# Antibody variants against a Salinibacter nucleotidyltransferase

A glutamate sits at the center of this site on a Salinibacter nucleotidyltransferase, partway along a helix crowded with charged side chains. Around the helix lie a proline-containing loop and strands that offer some nonpolar surface.

Target sequence: MSSASTKTARPPQEDRLAERIVERLEGRGVRKIILFGSRVWGEPYPDSDLDVLVILDEDGRSENSAEKGALYRQVSKPLRDLQREMPLDLIVHTEGMHRRFRERDSMFARKVLEEGEVIYENGD

Starting antibody Fv: VH: EVTLKESGPALVKPTQTLTLTCTFSGFSLRKRPMTSGWIRQPPGKALEWLANISLFNSKYYNPSLKNRLTISKDTSKNQVVLTMTNMDPVDTATYYCARVFDGDFVVWGQGTMVTVSS VL: DIQMTQSPSSLSASVGDRVTITCLASEDIRNELAWYQQKPGKAPKLLIYAASTLESGVPSRFSGSGSGTDYTLTISSLQPEDFATYYCQQNYSYPYTFGGGTKVEIK

Computed backbone of the complex, before any changes:
């Protein structure tokens, strides 16, 4: 088109960040990844976090903080450099934790599960 | 391994609407949404980007084609569809679909030749 | 819109030659540039992304360099399978745009 254009339209940060999250996490024991929060549902502030729920492909029953911390780091480490582009608010579930999350059926759980954007799901 | 294949008519008449379909194999667009795009290449000429559809279903078009393009995704058929209206002989080209990652066209279909002639 | 000016449009070279292809962007694209190889009758293939990062499975004789508006693809020792047309592409902003191509022919 015109070479005189002085404005360029950058791709939305969320598009490429979501692609990178999937790329970094697939094949690392991840069952499902859901994006949620204001960047998915509505009108984010420019500095809003991208809210990410990661469900691991394991039926762990971690109940103590050390085991939950290890699960969190298992997911957060591959994503560390992406935080520089946009802060991530990361929630990590085992299959068992996710079943309890669904069973509690809170307003938050309903909104995440019904209105969140599934960006990855391992079949089987 | 993800593979892509374009399908559509090999010949269209001027003013007709072209519909091209990109079918993904080895992959489920429903289970793993991904960014996809379309690129064309007139015989013996350079590549030209046409459109992308993001994994959030946001749609981006080459403005040089003046709203002639529509891109959509049909996850039930594992397909991405491009529609281009008011075809003209200058639109004769090989049309490619591609998987997009970080703005790069990382996997390409084999391409389909579309000739626009009366 | 960002114009990509690629040079030369064609070149002839012998096996073993060092080949250099340049791509100029009309504005700073912050290293958001890819290089593609296209053989006759085939779809393009990604070689290099982010200006200098080699795509998996691409031979190490290919390299990319540059910054700002000036970018270069280098083939350090041309092989018979490298005779093809090469394209640069910016993905810094929409619309994405390609260079005009460089056809590399055997001398």
């Amino acid at each position: 088109m015109s070479s005189a254009s002085t404005k360029t339209a950058r791709p939305p940060q969320e598009d490429r960040l979501a692609e990178r999250i999937v790329e970094r996490l697939e094949g690392r024991g991840v069952r499902k990844i859901i994006l949620f929060g204001s960047r998915v549902w509505g009108e984010p502030y420019p500095d809003s976090d991208l809210d990410v729920l990661v469900i691991l492909d394991e039926d762990g029953r971690s109940e103590n903080s050390a085991e939950k911390g290890a699960l969190y780091r298992q997911v957060s480490k591959p994503l560390r450099d992406l935080q520089r582009e946009m802060p991530l608010d990361l929630i990590v579930h085992t299959e068992g934790m996710h079943r309890r999350f669904r069973e509690r059926d809170s307003m938050f759980a309903r909104k995440v599960l019904e209105e969140g954007e599934v960006i990855y799901e391992n079949g089987d | 391994e993800v593979t892509l294949k374009e399908s559509g008519p090999a010949l269209v008449k001027p003013t007709q609407t072209l519909t091209l379909t990109c079918t993904f194999s080895g992959f489920s667009l429903r289970k793993r949404p991904m960014t996809s795009g379309w690129i064309r290449q007139p015989p013996g000429k350079a590549l030209e980007w046409l459109a992308n559809i993001s994994l959030f279903n946001s749609k981006y078009y080459n403005p040089s084609l003046k709203n002639r393009l529509t891109i959509s995704k049909d996850t039930s058929k594992n397909q991405v569809v491009l529609t281009m209206t008011n075809m003209d002989p200058v639109d004769t080209a090989t049309y490619y679909c591609a998987r997009v990652f970080d703005g790069d066209f990382v996997v390409w279909g084999q391409g389909t030749m579309v000739t626009v002639s009366s | 819109d960002i114009q990509m000016t690629q040079s030369p449009s064609s070149l002839s070279a012998s096996v073993g030659d060092r080949v250099t292809i340049t791509c100029l962007a009309s504005e700073d694209i912050r290293n958001e540039l890819a290089w593609y190889q296209q053989k006759p009758g085939k779809a393009p293939k990604l070689l290099i992304y982010a200006a200098s990062t080699l795509e998996s499975g691409v031979p190490s004789r290919f390299s990319g360099s540059g910054s700002g508006t000036d970018y270069t693809l280098t083939i350090s020792s041309l092989q018979p399978e490298d005779f093809a047309t090469y394209y640069c592409q910016q993905n810094y902003s929409y619309p994405y745009t390609f260079g005009g191509g460089t056809k590399v022919e055997i001398k």

Every structure here was a computed model of the complex, and every outcome was predicted from such models rather than measured. Antibody residues carry H: for the heavy chain or L: for the light chain, and target residues have no prefix. Numbering runs sequentially along each chain, with no antibody scheme applied.

In the starting design, that glutamate, E19, was hydrogen bonded to H:T35 and the backbone of H:D102, with H:L55 and H:F101 resting against it. CDR-H1 reached the strand around I119, while the light chain met R16 and the loop from A9 to P11. Each mutant was built from and compared with the working design, meaning the best one up to that point.

1. The first mutant combined P to V at position H:33 with Y to M at position L:92, and the result was a large predicted loss. H:P33 had rested on I119, while L:Y92 had lain against R10 and made a backbone hydrogen bond to it. The mutant could not be placed reliably on the target. Losing proline's rigidity or tyrosine's flat ring might have mattered, but neither was tested alone.

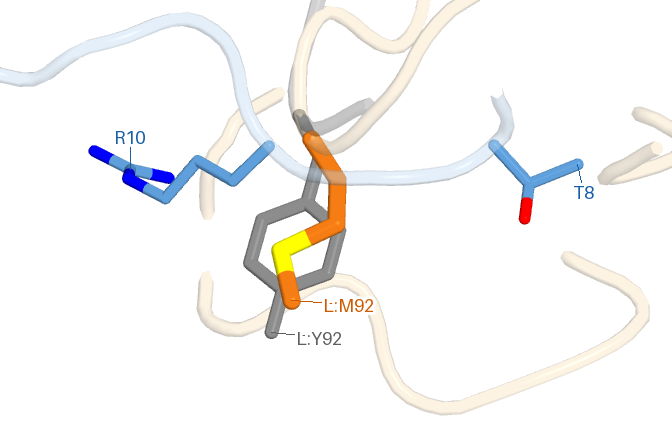
Y to M at position L:92, with the old side chain in gray, the new one in orange and target residues T8 and R10 in blue. The close-ups each come from a single predicted structure, whose polar contacts are dashed; some don't hold up in repeat predictions, and the text doesn't count them.

2. F to Y at position H:56, in CDR-H2, was computed to be strongly unfavorable. The phenylalanine had touched E14, D15, A18, L35 and E117, where helix meets strands. With tyrosine, no dependable binding geometry emerged. The added hydroxyl may have been too bulky or too polar for this partly nonpolar recess.

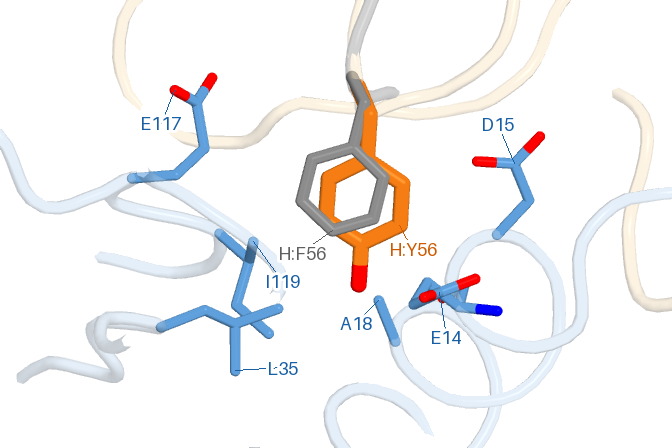
F to Y at position H:56, laid onto the earlier design's pose, with target residues E14, D15, A18, L35, E117 and I119.

3. F to L at position H:56 brought a large predicted gain. Leucine kept the contacts with E14, A18, L35 and E117 and gave up the one with D15, and the antibody shifted on the target. A smaller, flexible hydrocarbon plausibly settled against A18 and L35 more comfortably than either aromatic ring. This mutant became the working design.

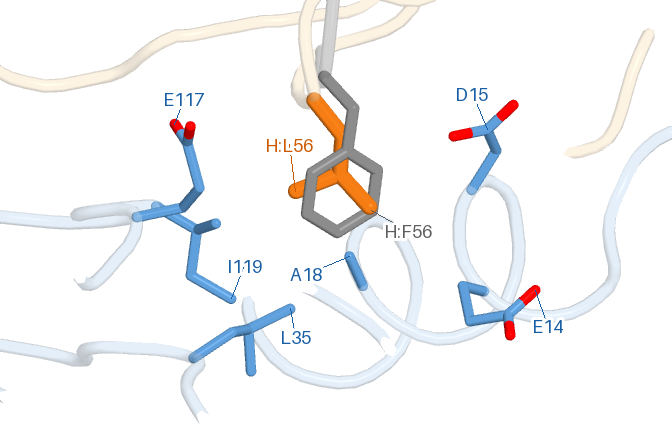
F to L at position H:56, among target residues E14, D15, A18, L35, E117 and I119.

4. S to N at position H:58 left the prediction essentially unchanged. Serine had only grazed D15, whereas the longer asparagine formed a hydrogen bond with it. Such a bond can be worth little when both partners must give up water to make it. The working design kept its serine.

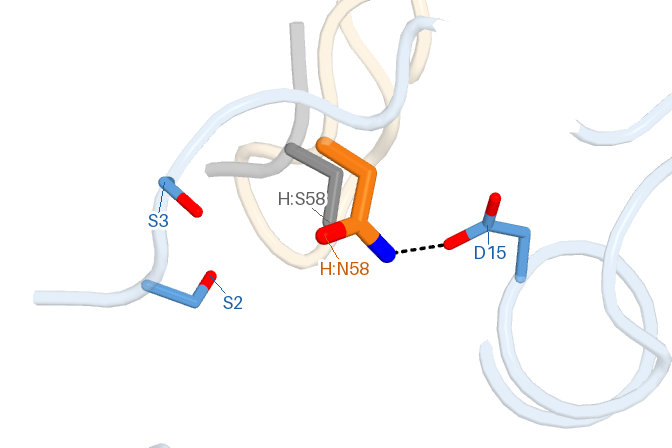
S to N at position H:58, with target residues S2, S3 and D15.

5. The mutant with L to I at position H:56 was inferior by the score. Leucine's contacts with E14, A18, L35 and E117 gave way to packing against D15 alone. Isoleucine has the same size but branches closer to the backbone, so the recess appeared to select for shape as well as nonpolar character.

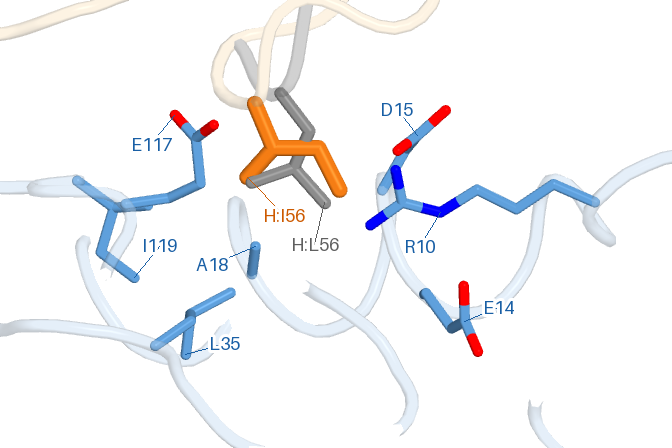
L to I at position H:56, with target residues including E14, D15, A18, L35 and E117.

6. A large predicted loss followed F to L at position H:101, in CDR-H3. The ring had spread across E19, R20 and E23, and without it the modeled complex was uncertain. Charged side chains have hydrocarbon stems, which a broad aromatic face probably covered better than leucine could.

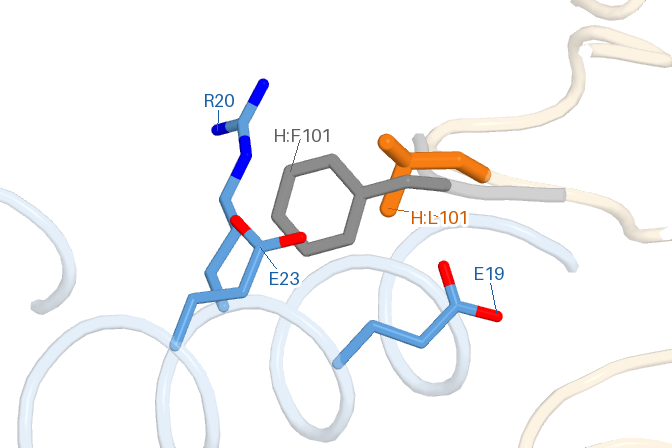
F to L at position H:101, beside target residues E19, R20 and E23.

7. S to T at position H:54 together with L to A at position H:55 was computed to be highly unfavorable. H:S54 had hydrogen bonded to D15, and H:L55 had nestled against A18, E19 and I119. No trustworthy arrangement was found for the mutant. Alanine may have left a gap or threonine may have crowded D15, but the pair could not distinguish these explanations.

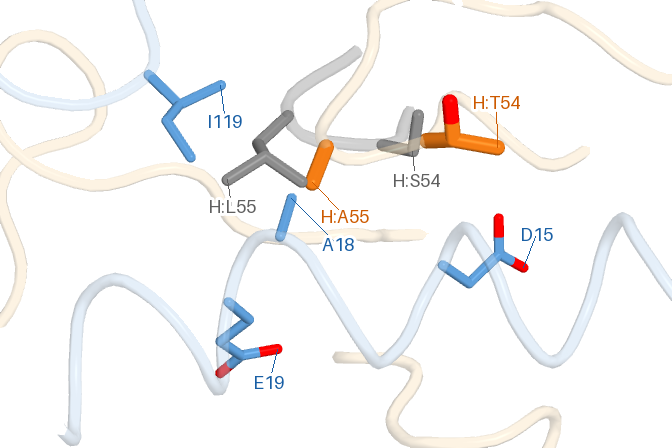
S to T at position H:54 and L to A at position H:55, with target residues D15, A18, E19 and I119.

8. Pairing Y to S at position H:60 with R to W at position L:30 gave a mutant far inferior by the score. H:Y60 had leaned on P12 and hydrogen bonded to D15, while L:R30 had no lasting target contact. The mutant's placement was unresolved. Serine was probably too short to do both of tyrosine's jobs, although the bulky tryptophan could also have interfered.

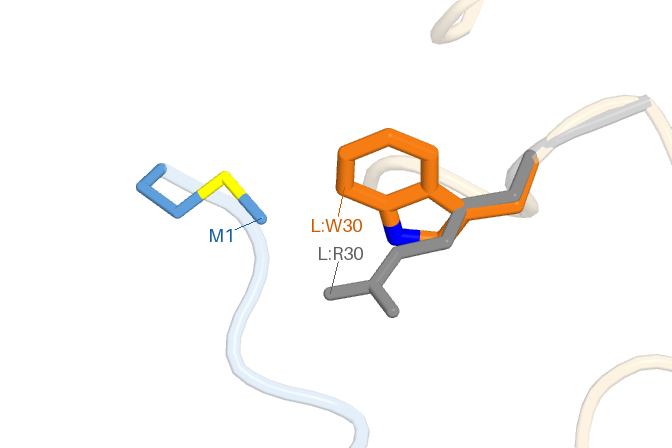
R to W at position L:30, laid onto the earlier design's pose, with target residue M1.

9. T to S at position L:53 was computed to be about neutral. Neither side chain at this CDR-L2 position engaged the target consistently, so removing a methyl group presumably disturbed little. The mutation was not carried forward.

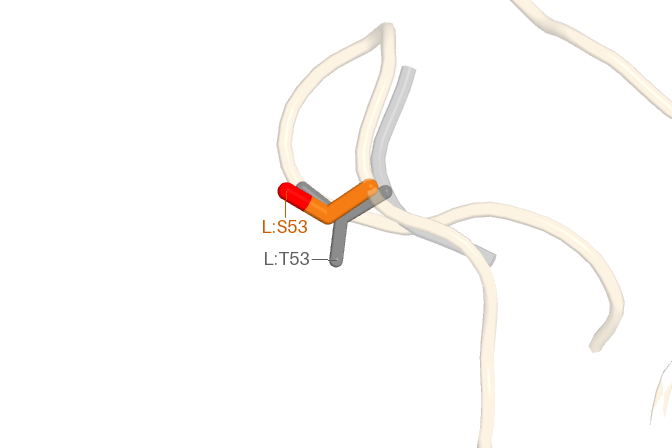
T to S at position L:53, with no target residue near enough to draw.

10. N to R at position H:57 plus Y to N at position H:60 produced a large predicted loss. H:N57 had only brushed E117, whereas H:Y60 had held both P12 and D15. The models did not settle on a convincing complex. Both mutants lacking this tyrosine fared badly, which suggested that it mattered, though each carried another mutation.

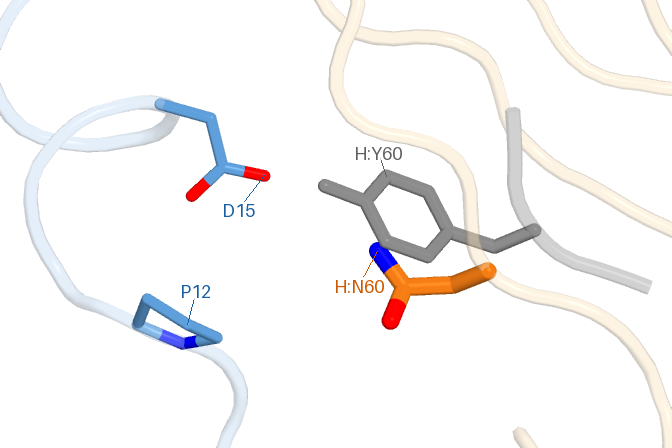
Y to N at position H:60, beside target residues P12 and D15.

11. With M to V at position H:34 and S to N at position H:58, the mutant was superior by the score. H:N58 again hydrogen bonded to D15, and position H:34 made no stable target contact before or after. Nearby, H:K31 traded packing against G123 for packing against E121. Since the asparagine alone had been neutral, valine may have helped by adjusting CDR-H1, either independently or in concert with it. Both mutations entered the working design.

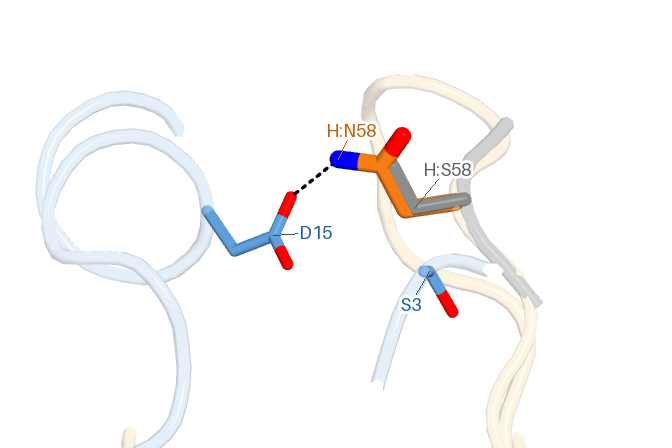
S to N at position H:58, with target residues S3 and D15.

12. The combination of T to N at position H:35 and L to I at position H:56 was computed to be unfavorable. Asparagine preserved the hydrogen bond to E19 and added packing there. Isoleucine touched E14 and E117 but lost A18 and L35. That echoed mutant 5 and made isoleucine the likelier cause, leaving the asparagine's own effect unknown.

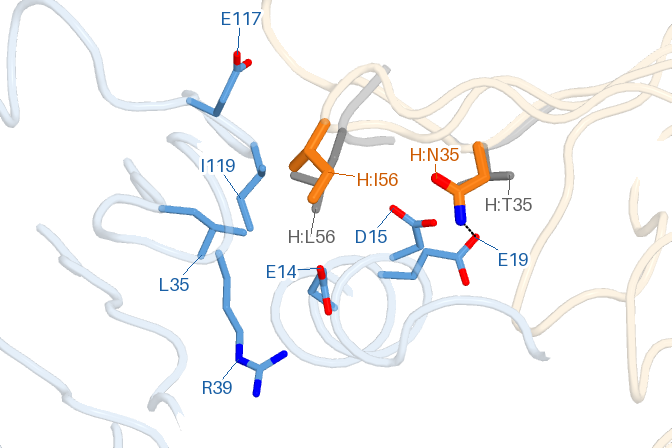
T to N at position H:35 and L to I at position H:56, with target residues including E14, E19, L35 and E117.

13. D to N at position H:104, in CDR-H3, yielded a predicted gain. Neither residue held a persistent contact with the target, and elsewhere H:K31 stopped packing against E121, so the contacts did not explain the result. Removing a negative charge may have eased longer-range repulsion from this acidic site. The mutation joined the working design.

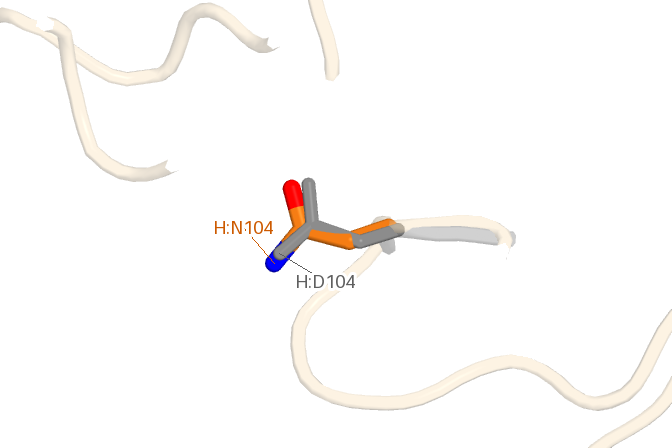
D to N at position H:104, with no target residue within drawing range.

14. S to A at position H:54 made no appreciable difference to the prediction. Alanine still sat against D15 but could not hydrogen bond to it, and the salt bridge between H:R30 and E121 also disappeared. The hydroxyl seemed dispensable, perhaps because H:N58 and H:Y60 also bonded to D15. Serine stayed in the working design.

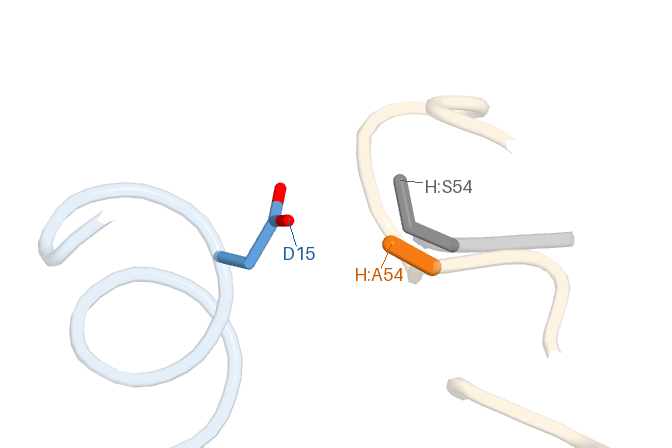
S to A at position H:54, next to target residue D15.

15. V to Y at position H:100 was markedly inferior by the score. Both residues merely skimmed E19. Elsewhere, H:Y60 gained packing against S5 and H:D102 gained a salt bridge to R16, but L:Y96 lost its hydrogen bond to R16 and H:R30 its salt bridge to E121. The much larger ring probably displaced its neighbors without adding a useful contact of its own.

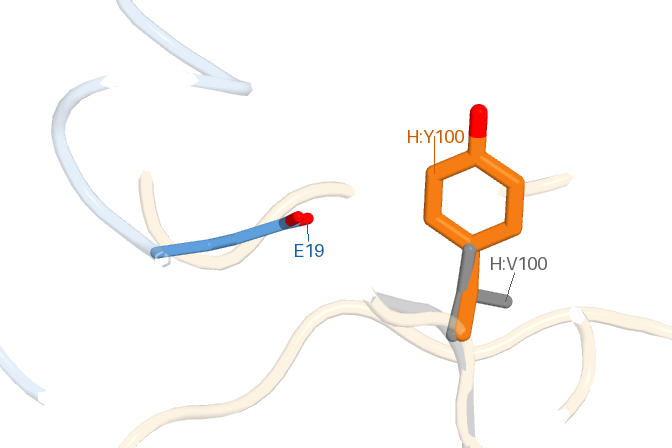
V to Y at position H:100, near target residue E19.

16. D to L at position H:102 scored about level with the working design. Aspartate had formed a salt bridge with R20 while sitting close to the like charge of E19. Leucine had neither interaction, but lay against R16 and R20 and kept the backbone hydrogen bond to E19, while H:F101 lost its packing with R20. The benefits and costs apparently canceled, and aspartate was retained.

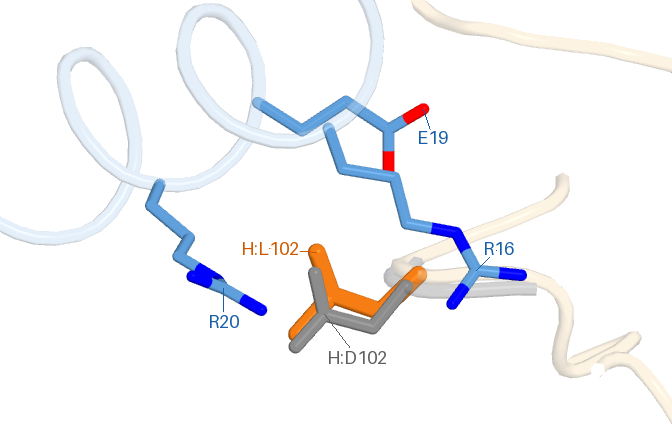
D to L at position H:102, with target residues R16, E19 and R20.

17. G to K at position H:103 led to a predicted loss. Glycine had made only glancing contact with R16, whereas lysine reached P11 and brought its positive charge near R10, as did L:R30. H:D102 gained a salt bridge to R16 and escaped the charge of E19, but R16 lost its salt bridge with L:E32 and its hydrogen bond to the L:N91 backbone. A long, positive side chain seemed poorly suited to this basic corner of the site.

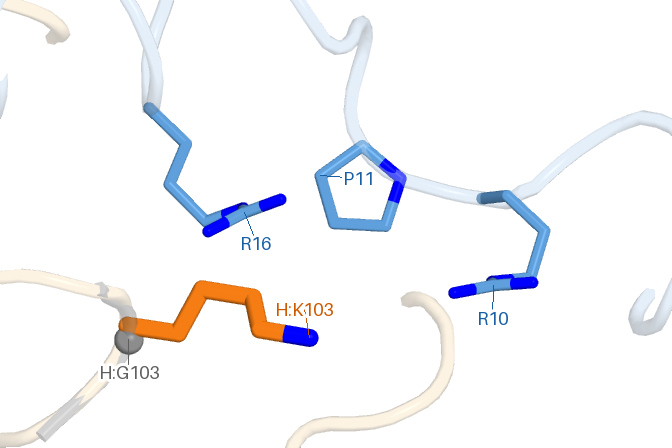
G to K at position H:103, with target residues R10, P11 and R16.

The best design overall was mutant 13, far superior to the start by the score. It carried M to V at position H:34, F to L at position H:56, S to N at position H:58 and D to N at position H:104. Its interface was modeled with confidence, though whether it really binds is unknown.

Final design: VH: EVTLKESGPALVKPTQTLTLTCTFSGFSLRKRPVTSGWIRQPPGKALEWLANISLLNNKYYNPSLKNRLTISKDTSKNQVVLTMTNMDPVDTATYYCARVFDGNFVVWGQGTMVTVSS VL: DIQMTQSPSSLSASVGDRVTITCLASEDIRNELAWYQQKPGKAPKLLIYAASTLESGVPSRFSGSGSGTDYTLTISSLQPEDFATYYCQQNYSYPYTFGGGTKVEIK

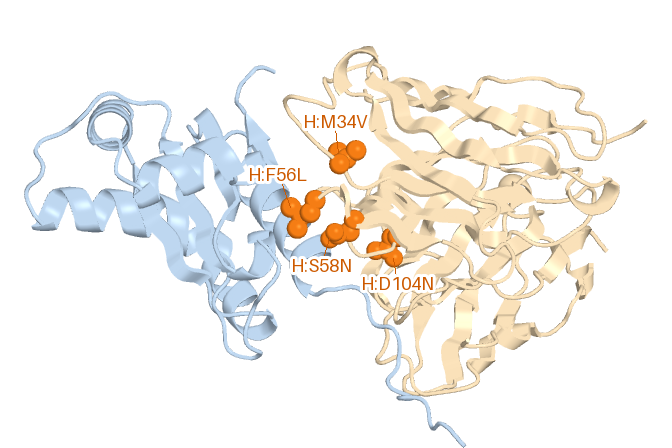
The whole final complex, with the target in pale blue, the antibody in pale orange and side chains that differ from the start as orange spheres.

Against this target, the predictions favored well-shaped nonpolar side chains along the helix. The clearest case was leucine at H:56, which reached A18 and L35 and outranked phenylalanine, tyrosine and isoleucine. At H:101 the preference reversed, with phenylalanine across E19, R20 and E23 far ahead of leucine. H:P33, H:L55, H:Y60 and L:Y92 also looked worth keeping, although that evidence came only from paired mutations.

Around this packing, the favored model had hydrogen bond donors facing D15 and E19, positive H:R30 and H:R32 opposite E121 and E26, and negative L:E32 opposite R10 and R16. Individual polar contacts at H:54, H:58 and H:102 could be added or exchanged with little predicted effect. Positions without direct contact counted too: neutral asparagine was preferred to aspartate at H:104, and valine at H:34 was favored alongside H:N58. The predictions argued against an aromatic ring or early branching at H:56, loss of the ring at H:101, a bulky residue at H:100, and a long, positive side chain at H:103 near the target's arginines.